The starting design was a 119-residue nanobody (VHH) modelled against a response regulator from Geobacteraceae. All structures and effects on binding described here came from structure prediction, not from laboratory measurement.

Target sequence: MPEKTILIVDDEEMIRDVSAAMLEELGFATLAAANGPEAIRIFRDKGDGIAGVLLDMSMPIMDGIAVFKELRRIRPDVRVILASGYSEREVAESFGEVGVDGFVQKPFNLESLSAAVRRVVAPGDDMNA

Starting binder sequence: QVQLVESGGGLVQAGGSLRLSCAASGITFSGLAIGWYRQAPGKERELVAGIILLFGRIYYADSVKGRFTISRDNAKNTVYLQMNSLKPEDTAVYYCAAVSLESVSSPYWGQGTQVTVSS

Predicted complex (target, then binder):
Amino acid sequence: MPEKTILIVDDEEMIRDVSAAMLEELGFATLAAANGPEAIRIFRDKGDGIAGVLLDMSMPIMDGIAVFKELRRIRPDVRVILASGYSEREVAESFGEVGVDGFVQKPFNLESLSAAVRRVVAPGDDMNA
Amino acid sequence: QVQLVESGGGLVQAGGSLRLSCAASGITFSGLAIGWYRQAPGKERELVAGIILLFGRIYYADSVKGRFTISRDNAKNTVYLQMNSLKPEDTAVYYCAAVSLESVSSPYWGQGTQVTVSS
């Protein structure tokens, strides 16, 4: 099975590196962006090959919402997992009718990251005979 | 209080060796990812070598493979970077950084230690 690629968006260099290593240990390929504009540029260039986006919301929630909306404008079926220090309820309240595909609350560990990503990015397509 | 204390930097002639140390305190050592980063003047900071202590996973940048070795001493909560066959191009400030895999949020950074390799 080809590796599914996750785009990591996080403004902290070490967190990008560690998140990539964790996801690679779980069997995913990774791409990384340091900010929203870079993430959007990468997604325009390579979006067909990106199975999901791990979007860090350490910036104000409204900036994260703006990035999320732009990714959805480029590819409406994009799967986005939000990583946030706010609770899932708080983030859902801020997103309103927009909706989110997945969520992991910061701080996270390998188990919670794995659960959040795998719930949103199914391991391979269903392979019916 | 979490602290990362770097030591071992200095001035060395090309072809020489240095060993950098990163001692961690105030946090559970075995759950850390620890990376050595360097930044030369006018260049972006780059990951040189890293270790995820939980998995035993080690990474080296291509530019240092075969010359640098990362290792650990669990009893001293310390990660080492042994730097051999040093070149002038290795001149940089070297930073130790750490993230707990049990609680990934923001990294801890050391203050940096200068490594200068002269011709």
């Amino acid at each position: 099975m080809p590796e599914k690629t996750i785009l990591i968006v996080d403004d902290e260099e070490m967190i990008r590196d560690v998140s990539a290593a964790m996801l690679e240990e779980l069997g995913f390929a990774t791409l990384a962006a340091a900010n929203g504009p870079e993430a959007i540029r990468i997604f325009r260039d390579k979006g067909d090959g990106i199975a999901g986006v791990l979007l860090d919301m350490s910036m104000p929630i409204m900036d994260g919402i703006a990035v999320f909306k732009e990714l959805r404008r480029i590819r409406p079926d994009v799967r986005v997992i939000l990583a946030s220090g706010y609770s899932e309820r708080e983030v859902a309240e801020s997103f309103g009718e927009v909706g989110v595909d997945g969520f992991v609350q910061k701080p996270f560990n390998l188990e919670s990251l794995s659960a959040a990503v795998r719930r949103v990015v199914a391991p391979g397509d269903d392979m019916n005979a | 209080q979490v602290q990362l204390v770097e030591s071992g930097g200095g001035l060395v002639q090309a072809g020489g060796s240095l060993r950098l140390s990163c001692a961690a305190s105030g946090i559970t050592f075995s759950g850390l990812a620890i990376g050595w980063y360097r930044q030369a003047p006018g260049k972006e900071r780059e990951l040189v070598a890293g270790i995820i202590l939980l998995f035993g996973r080690i990474y080296y940048a291509d530019s240092v493979k075969g010359r640098f070795t990362i290792s650990r001493d669990n009893a001293k909560n310390t990660v080492y970077l042994q730097m051999n066959s040093l070149k002038p191009e290795d001149t940089a400030v070297y930073y130790c950084a750490a993230v707990s895999l049990e609680s990934v949020s923001s990294p801890y950074w050391g203050q940096g230690t200068q490594v200068t390799v002269s011709s």

Residues are numbered sequentially along each chain, not by an antibody scheme. The binder lay across a target helix and a neighbouring loop. In CDR3, Ala97, Val99 and Pro107 gathered around target Met14, while Val104 rested against target Ile15, Met22 and Phe108 and shared a backbone hydrogen bond with Phe108. In CDR2, Arg57 formed salt bridges with target Glu24 and Glu25. Framework residues Tyr37, Arg45 and Leu47 covered target Glu13, Met14 and Asp17 between them. Each trial altered the best design so far, termed the parent sequence.

## Trial 1: V104F

For binding to the target, V104F was predicted to be strongly detrimental. The CDR3 phenylalanine kept valine's contacts with target Ile15, Met22 and Phe108 and added Val18, but the backbone hydrogen bond to Phe108 disappeared. Binder Ser105 also lost contact with target Pro107, suggesting that the larger ring pushed the two loops apart.

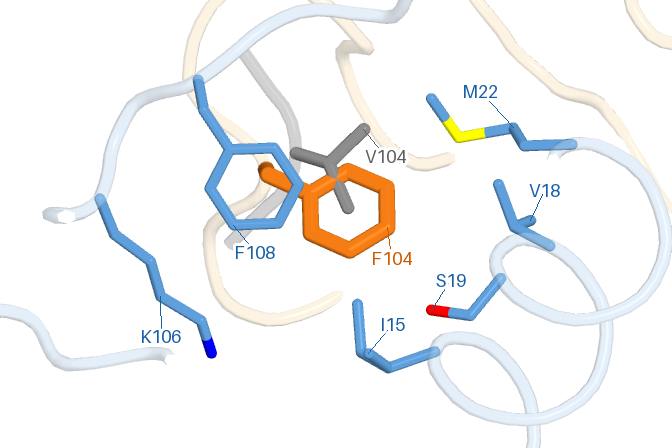
V104F near target Ile15, Met22 and Phe108, with the old side chain in gray, the new one in orange and target residues in blue. Here and below, any dashes link polar atoms that lie close in one sampled model; some don't hold up in repeat predictions, and the text doesn't count them.

## Trial 2: L101W

L101W strengthened predicted binding and entered the parent sequence. Leu101 in CDR3 had only grazed the target, whereas tryptophan lay against target Val18, Ala21 and Met22. Better coverage of this nonpolar helix face probably outweighed the lost contact between binder Phe55 and target Leu110.

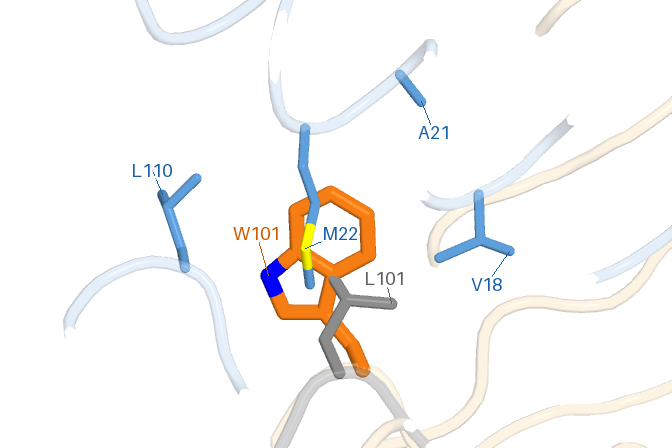
L101W beside target Val18, Ala21, Met22 and Leu110.

## Trial 3: A33L

A33L made modelled binding weaker. Leucine at this CDR1 position pressed against target Met14 and Val18, which alanine had scarcely reached. Although binder Trp101 and Val104 also gained contacts, Arg57 stopped packing against target Ala21 and binder Pro107 left target Glu12. The added bulk may have shifted the binder's seating.

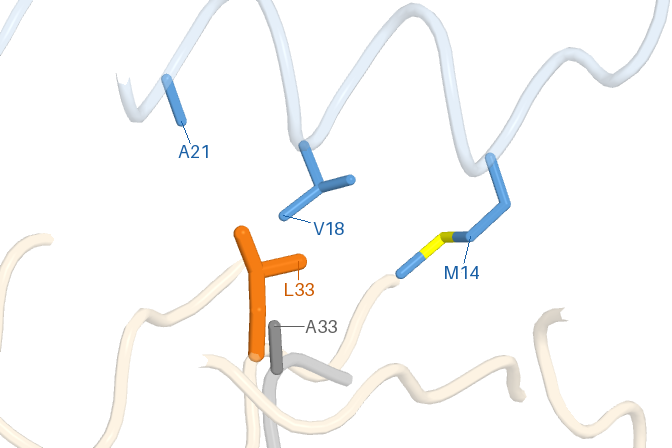
A33L beside target Met14, Val18 and Ala21.

## Trial 4: A98I+V99M+S106N

With A98I+V99M+S106N, the predicted association deteriorated sharply. In the parent CDR3, Val99 contacted target Met14 and Val18, while Ala98 and Ser106 made only marginal contact. The variant could not be placed reliably on the target. Larger side chains may have disturbed the loop, but no single change could be blamed.

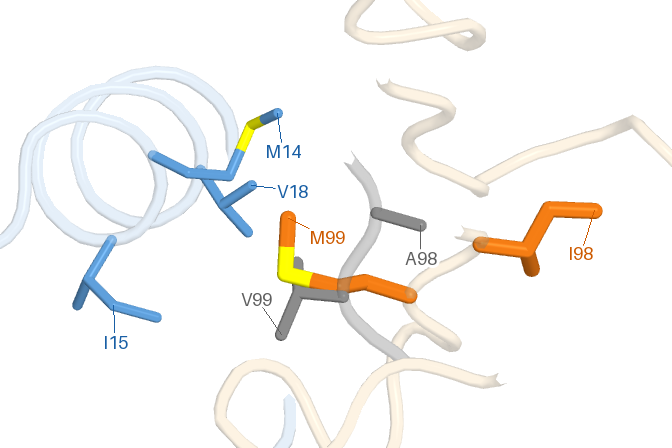
V99M and A98I with target Met14, Ile15 and Val18.

## Trial 5: A33M+A98F+W101V

For A33M+A98F+W101V, computed binding was far down. The changes enlarged Ala33 in CDR1 and Ala98 in CDR3, both at the fringe of target Met14, and removed the tryptophan covering target Val18, Ala21 and Met22. No dependable arrangement of the complex emerged, so crowding and lost coverage remained only possible explanations.

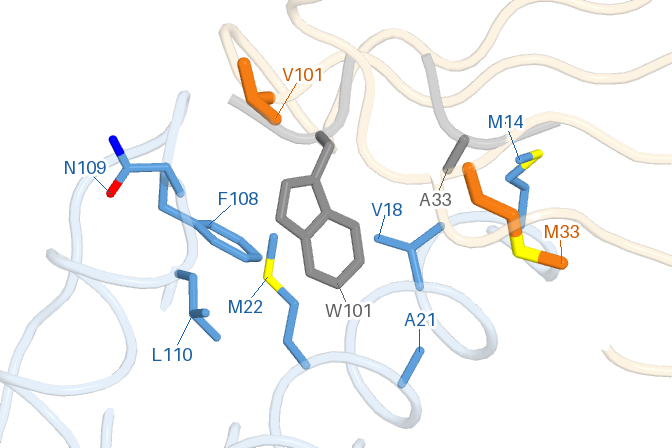
W101V and A33M, laid onto the earlier design's pose, near target Met14, Val18, Ala21 and Met22.

## Trial 6: I34L+I52L+R57N

The prediction placed I34L+I52L+R57N below the parent sequence. Binder positions 34 in CDR1 and 52 in CDR2 touched the target only lightly before and after. Arg57 had paired with target Glu24 and Glu25 and hydrogen-bonded to the Ala21 backbone, whereas the shorter, neutral asparagine made no lasting contact. This loss was the likeliest cause, although it was not tested alone.

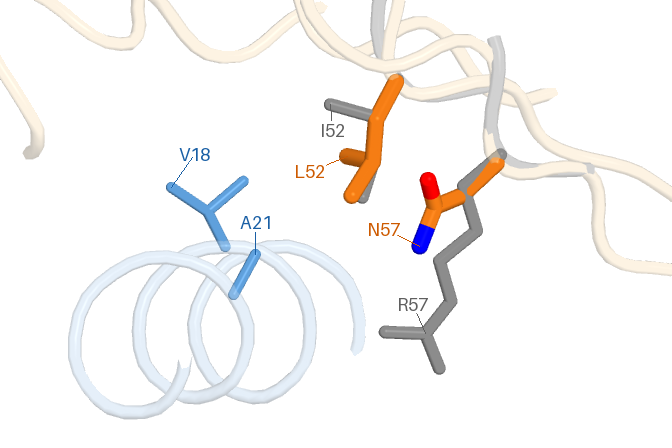
R57N and I52L near target Val18 and Ala21, with the old binder laid onto the new pose.

## Trial 7: R57S+A97I+S105N

R57S+A97I+S105N was predicted to be highly detrimental to binding. In CDR3, Asn105 extended serine's contact with target Pro107 to Lys106 and Phe108 and hydrogen-bonded to the Phe108 backbone, while Ile97 lost alanine's faint contact with target Met14. Ser57 retained none of the arginine's interactions. Losing the salt bridges may again have outweighed the gains, but the changes were not separated.

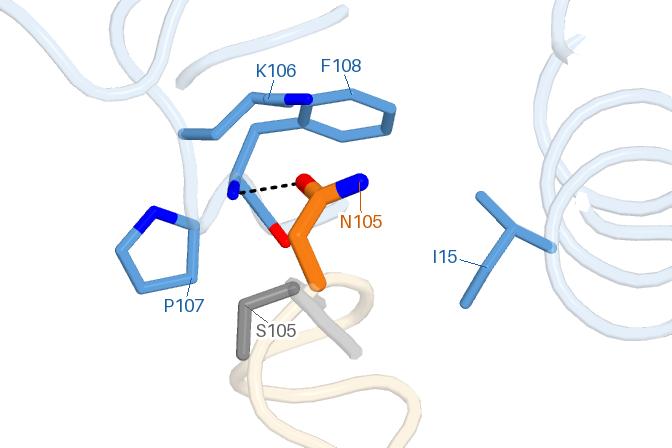
S105N beside target Ile15, Lys106, Pro107 and Phe108.

## Trial 8: A97Y+V99W+W101R

A97Y+V99W+W101R greatly weakened predicted binding. These CDR3 positions had faced the nonpolar strip of target Met14, Val18, Ala21 and Met22. Bulky aromatic rings might not fit there, and arginine would bring a charge onto a hydrophobic surface. The variant's placement was too uncertain to check either idea.

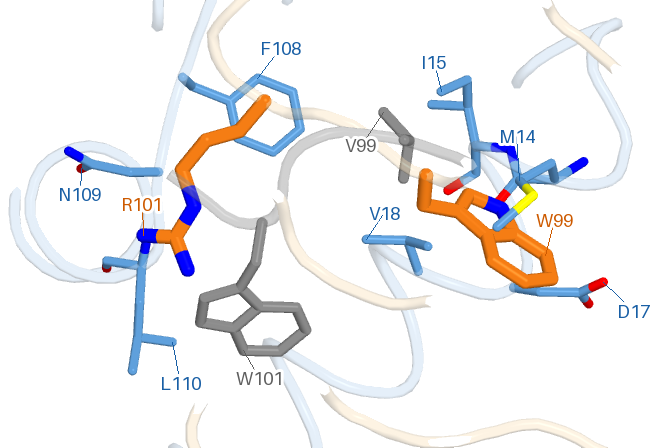
V99W and W101R, laid onto the earlier design's pose, near target Met14, Ile15, Val18 and Phe108.

## Trial 9: G35N

G35N made computed binding much weaker. Asparagine in CDR1 met target Met14, which glycine had only brushed, and binder Arg57 lost its packing against target Ala21. These modest shifts did not explain so large an effect, though burying a polar amide beside methionine could have been costly.

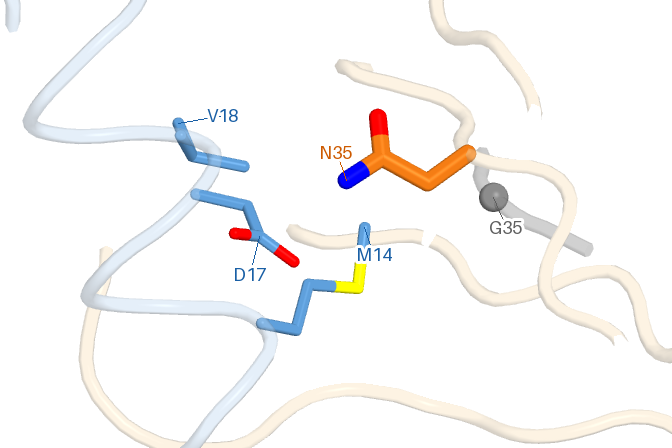
G35N beside target Met14, Asp17 and Val18.

## Trial 10: V104Y

With V104Y, the modelled association deteriorated severely. Valine had fitted against target Ile15, Met22 and Phe108, but the tyrosine variant had no trustworthy position on the target. Together with V104F, this suggested that the site could not accept an aromatic ring while preserving the backbone hydrogen bond.

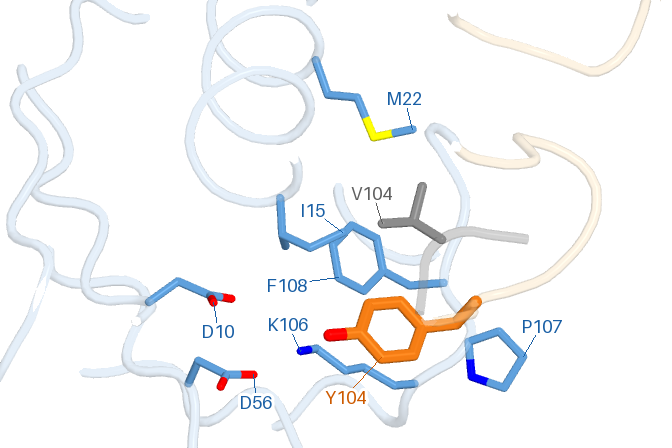
V104Y, laid onto the earlier design's pose, near target Ile15, Met22 and Phe108.

## Trial 11: P107L

For P107L, predicted binding was up, and the change joined L101W in the parent sequence. Leucine at this CDR3 position touched target Glu12, Met14 and Ile15, as proline had. Binder Ile52 gained target Val18 and binder Trp101 gained target Glu25, while Val99 withdrew from target Met14 and Val18. Leucine may have filled the site better or relaxed the loop, but the contacts alone did not settle this.

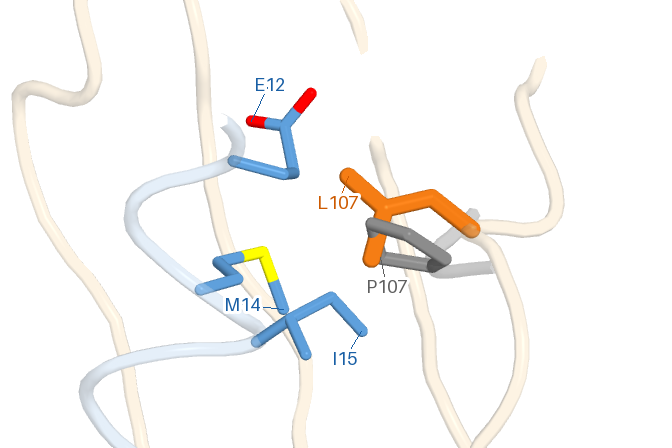
P107L beside target Glu12, Met14 and Ile15.

## Trial 12: F55Y

The prediction placed F55Y level with the parent sequence, which was retained. Either ring at this CDR2 position lay against target Glu25, although binder Trp101 lost its contact with that residue. The added hydroxyl formed no evident hydrogen bond to the target.

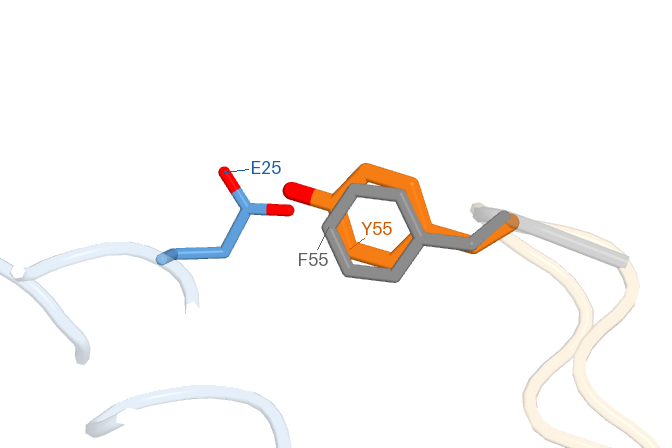
F55Y beside target Glu25.

## Trial 13: G31D+F55Y+W101L

For binding to the target, G31D+F55Y+W101L was predicted to be beneficial, and all three changes were carried forward. Position 31 in CDR1 had no persistent target contact as either glycine or aspartate. Tyr55 reached target Ala21 as well as Glu25, and the restored Leu101 kept only target Val18 from tryptophan's broader footprint. The contacts did not account for the gain. Since tryptophan had earlier outperformed leucine, its advantage may have depended on the surrounding sequence, or the other changes may have compensated for its removal.

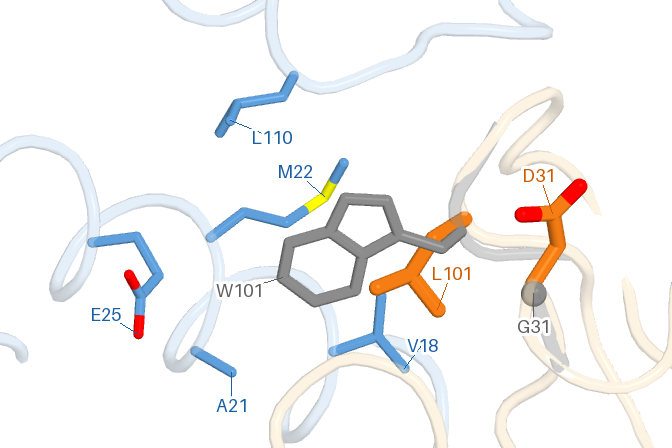
W101L and G31D with target Val18, Ala21, Met22 and Glu25.

## Trial 14: S105Y

S105Y weakened modelled binding. Serine in CDR3 had rested on target Pro107, whereas tyrosine hydrogen-bonded to target Asp10 and reached Ile15, Asp56, Lys106 and Phe108. Meanwhile, binder Tyr59 lost a hydrogen bond to target Glu13, and binder Val99 and Leu107 lost target Ile15 and Met14, respectively. The wider reach apparently came at the expense of the hold on the helix.

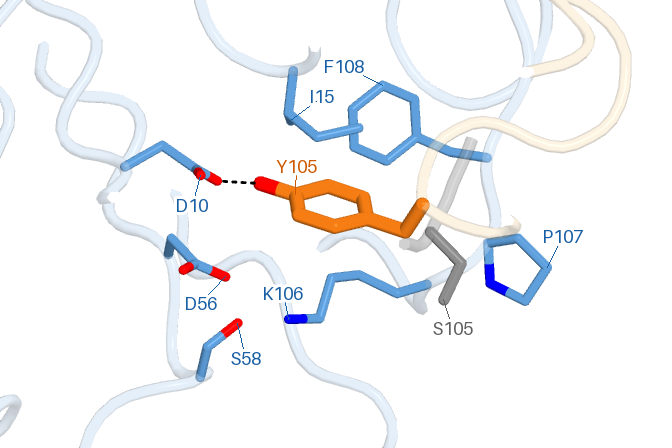
S105Y among target Asp10, Ile15, Asp56, Lys106 and Phe108.

## Trial 15: Y55F

Y55F made predicted binding essentially no different, so Tyr55 stayed. Phenylalanine kept the contacts with target Ala21 and Glu25 and added Met22. As in trial 12, the hydroxyl seemed dispensable, making F55Y an unlikely source of the gain in trial 13.

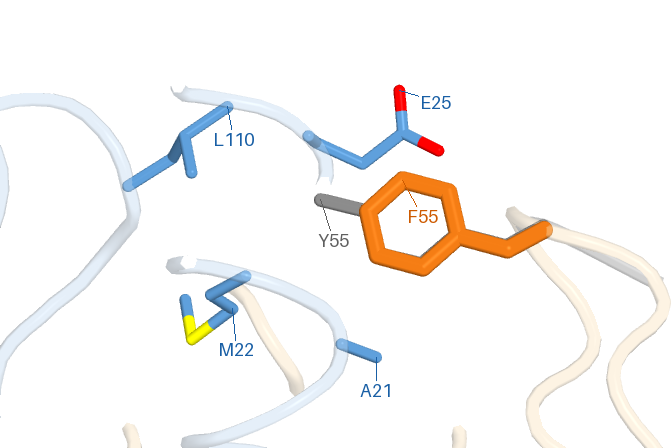
Y55F beside target Ala21, Met22 and Glu25.

## Trial 16: Y55K+R57I+L107I

With Y55K+R57I+L107I, the computed association deteriorated markedly. Lys55 replaced ring packing with a salt bridge to target Glu25, but Ile57 gave up arginine's pairing with target Glu24 and Glu25. Ile107 lost target Met14, although binder Val99 regained it along with target Val18. Relocating the positive charge apparently did not offset the combined losses.

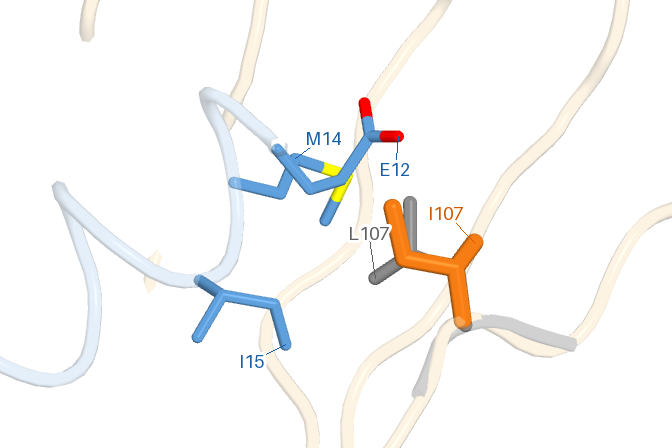
L107I beside target Glu12, Met14 and Ile15.

## Trial 17: S103Y+S105M+L107V

For S103Y+S105M+L107V, expected binding was down. In CDR3, Tyr103 turned a glancing contact with target Pro107 into a firm one, and Met105 added target Lys106. However, the shorter Val107 no longer reached target Met14, and binder Tyr37 lost its hydrogen bond to that residue's backbone. These losses may have dominated, even though binder Val99 again picked up target Met14 and Val18.

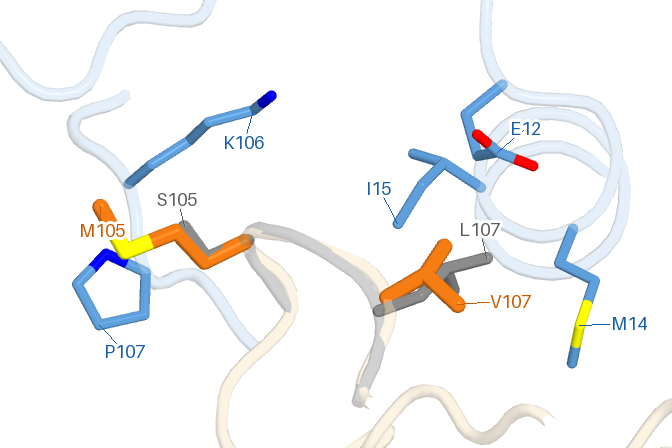
L107V and S105M with target Glu12, Met14, Ile15, Lys106 and Pro107.

## The resulting design

The best design came from trial 13 and was predicted to bind far better than the start, with a confidently modelled interface. Its net changes were G31D+F55Y+P107L, position 101 having returned to leucine.

Final binder sequence: QVQLVESGGGLVQAGGSLRLSCAASGITFSDLAIGWYRQAPGKERELVAGIILLYGRIYYADSVKGRFTISRDNAKNTVYLQMNSLKPEDTAVYYCAAVSLESVSSLYWGQGTQVTVSS

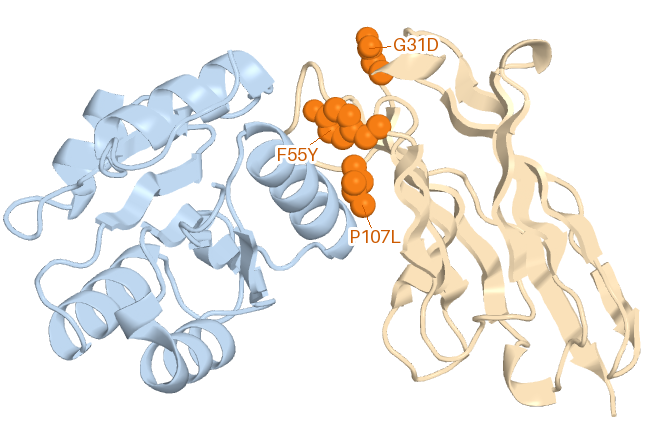
The final complex, with the target in pale blue, the binder in pale orange and the side chains that differ from the start as orange spheres.

The predictions favored a binder that covered target Met14, Ile15, Val18 and Met22 with closely fitting nonpolar side chains. In CDR3, this meant valine at 104, with its backbone bonded to target Phe108, and leucine at 107 against target Glu12, Met14 and Ile15. Val99 and either leucine or tryptophan at 101 completed the cover. Polar contacts flanked this patch: binder Tyr37 and Tyr59 hydrogen-bonded to target Glu12 and Glu13 at one end, and Arg57 paired with target Glu24 and Glu25 at the other. Phenylalanine and tyrosine served about equally at binder position 55.

The predictions disfavored aromatic rings at binder position 104, leucine at 33, asparagine at 35 and tyrosine at 105. Every variant that replaced Arg57, enlarged residues among 97 to 99 or put a β-branched residue at 107 also fared worse, though always alongside other changes. Added contacts were often not enough when they displaced existing ones, so the favored design kept small side chains at 33, 35 and 105 and left the backbone hydrogen bond and salt bridges intact.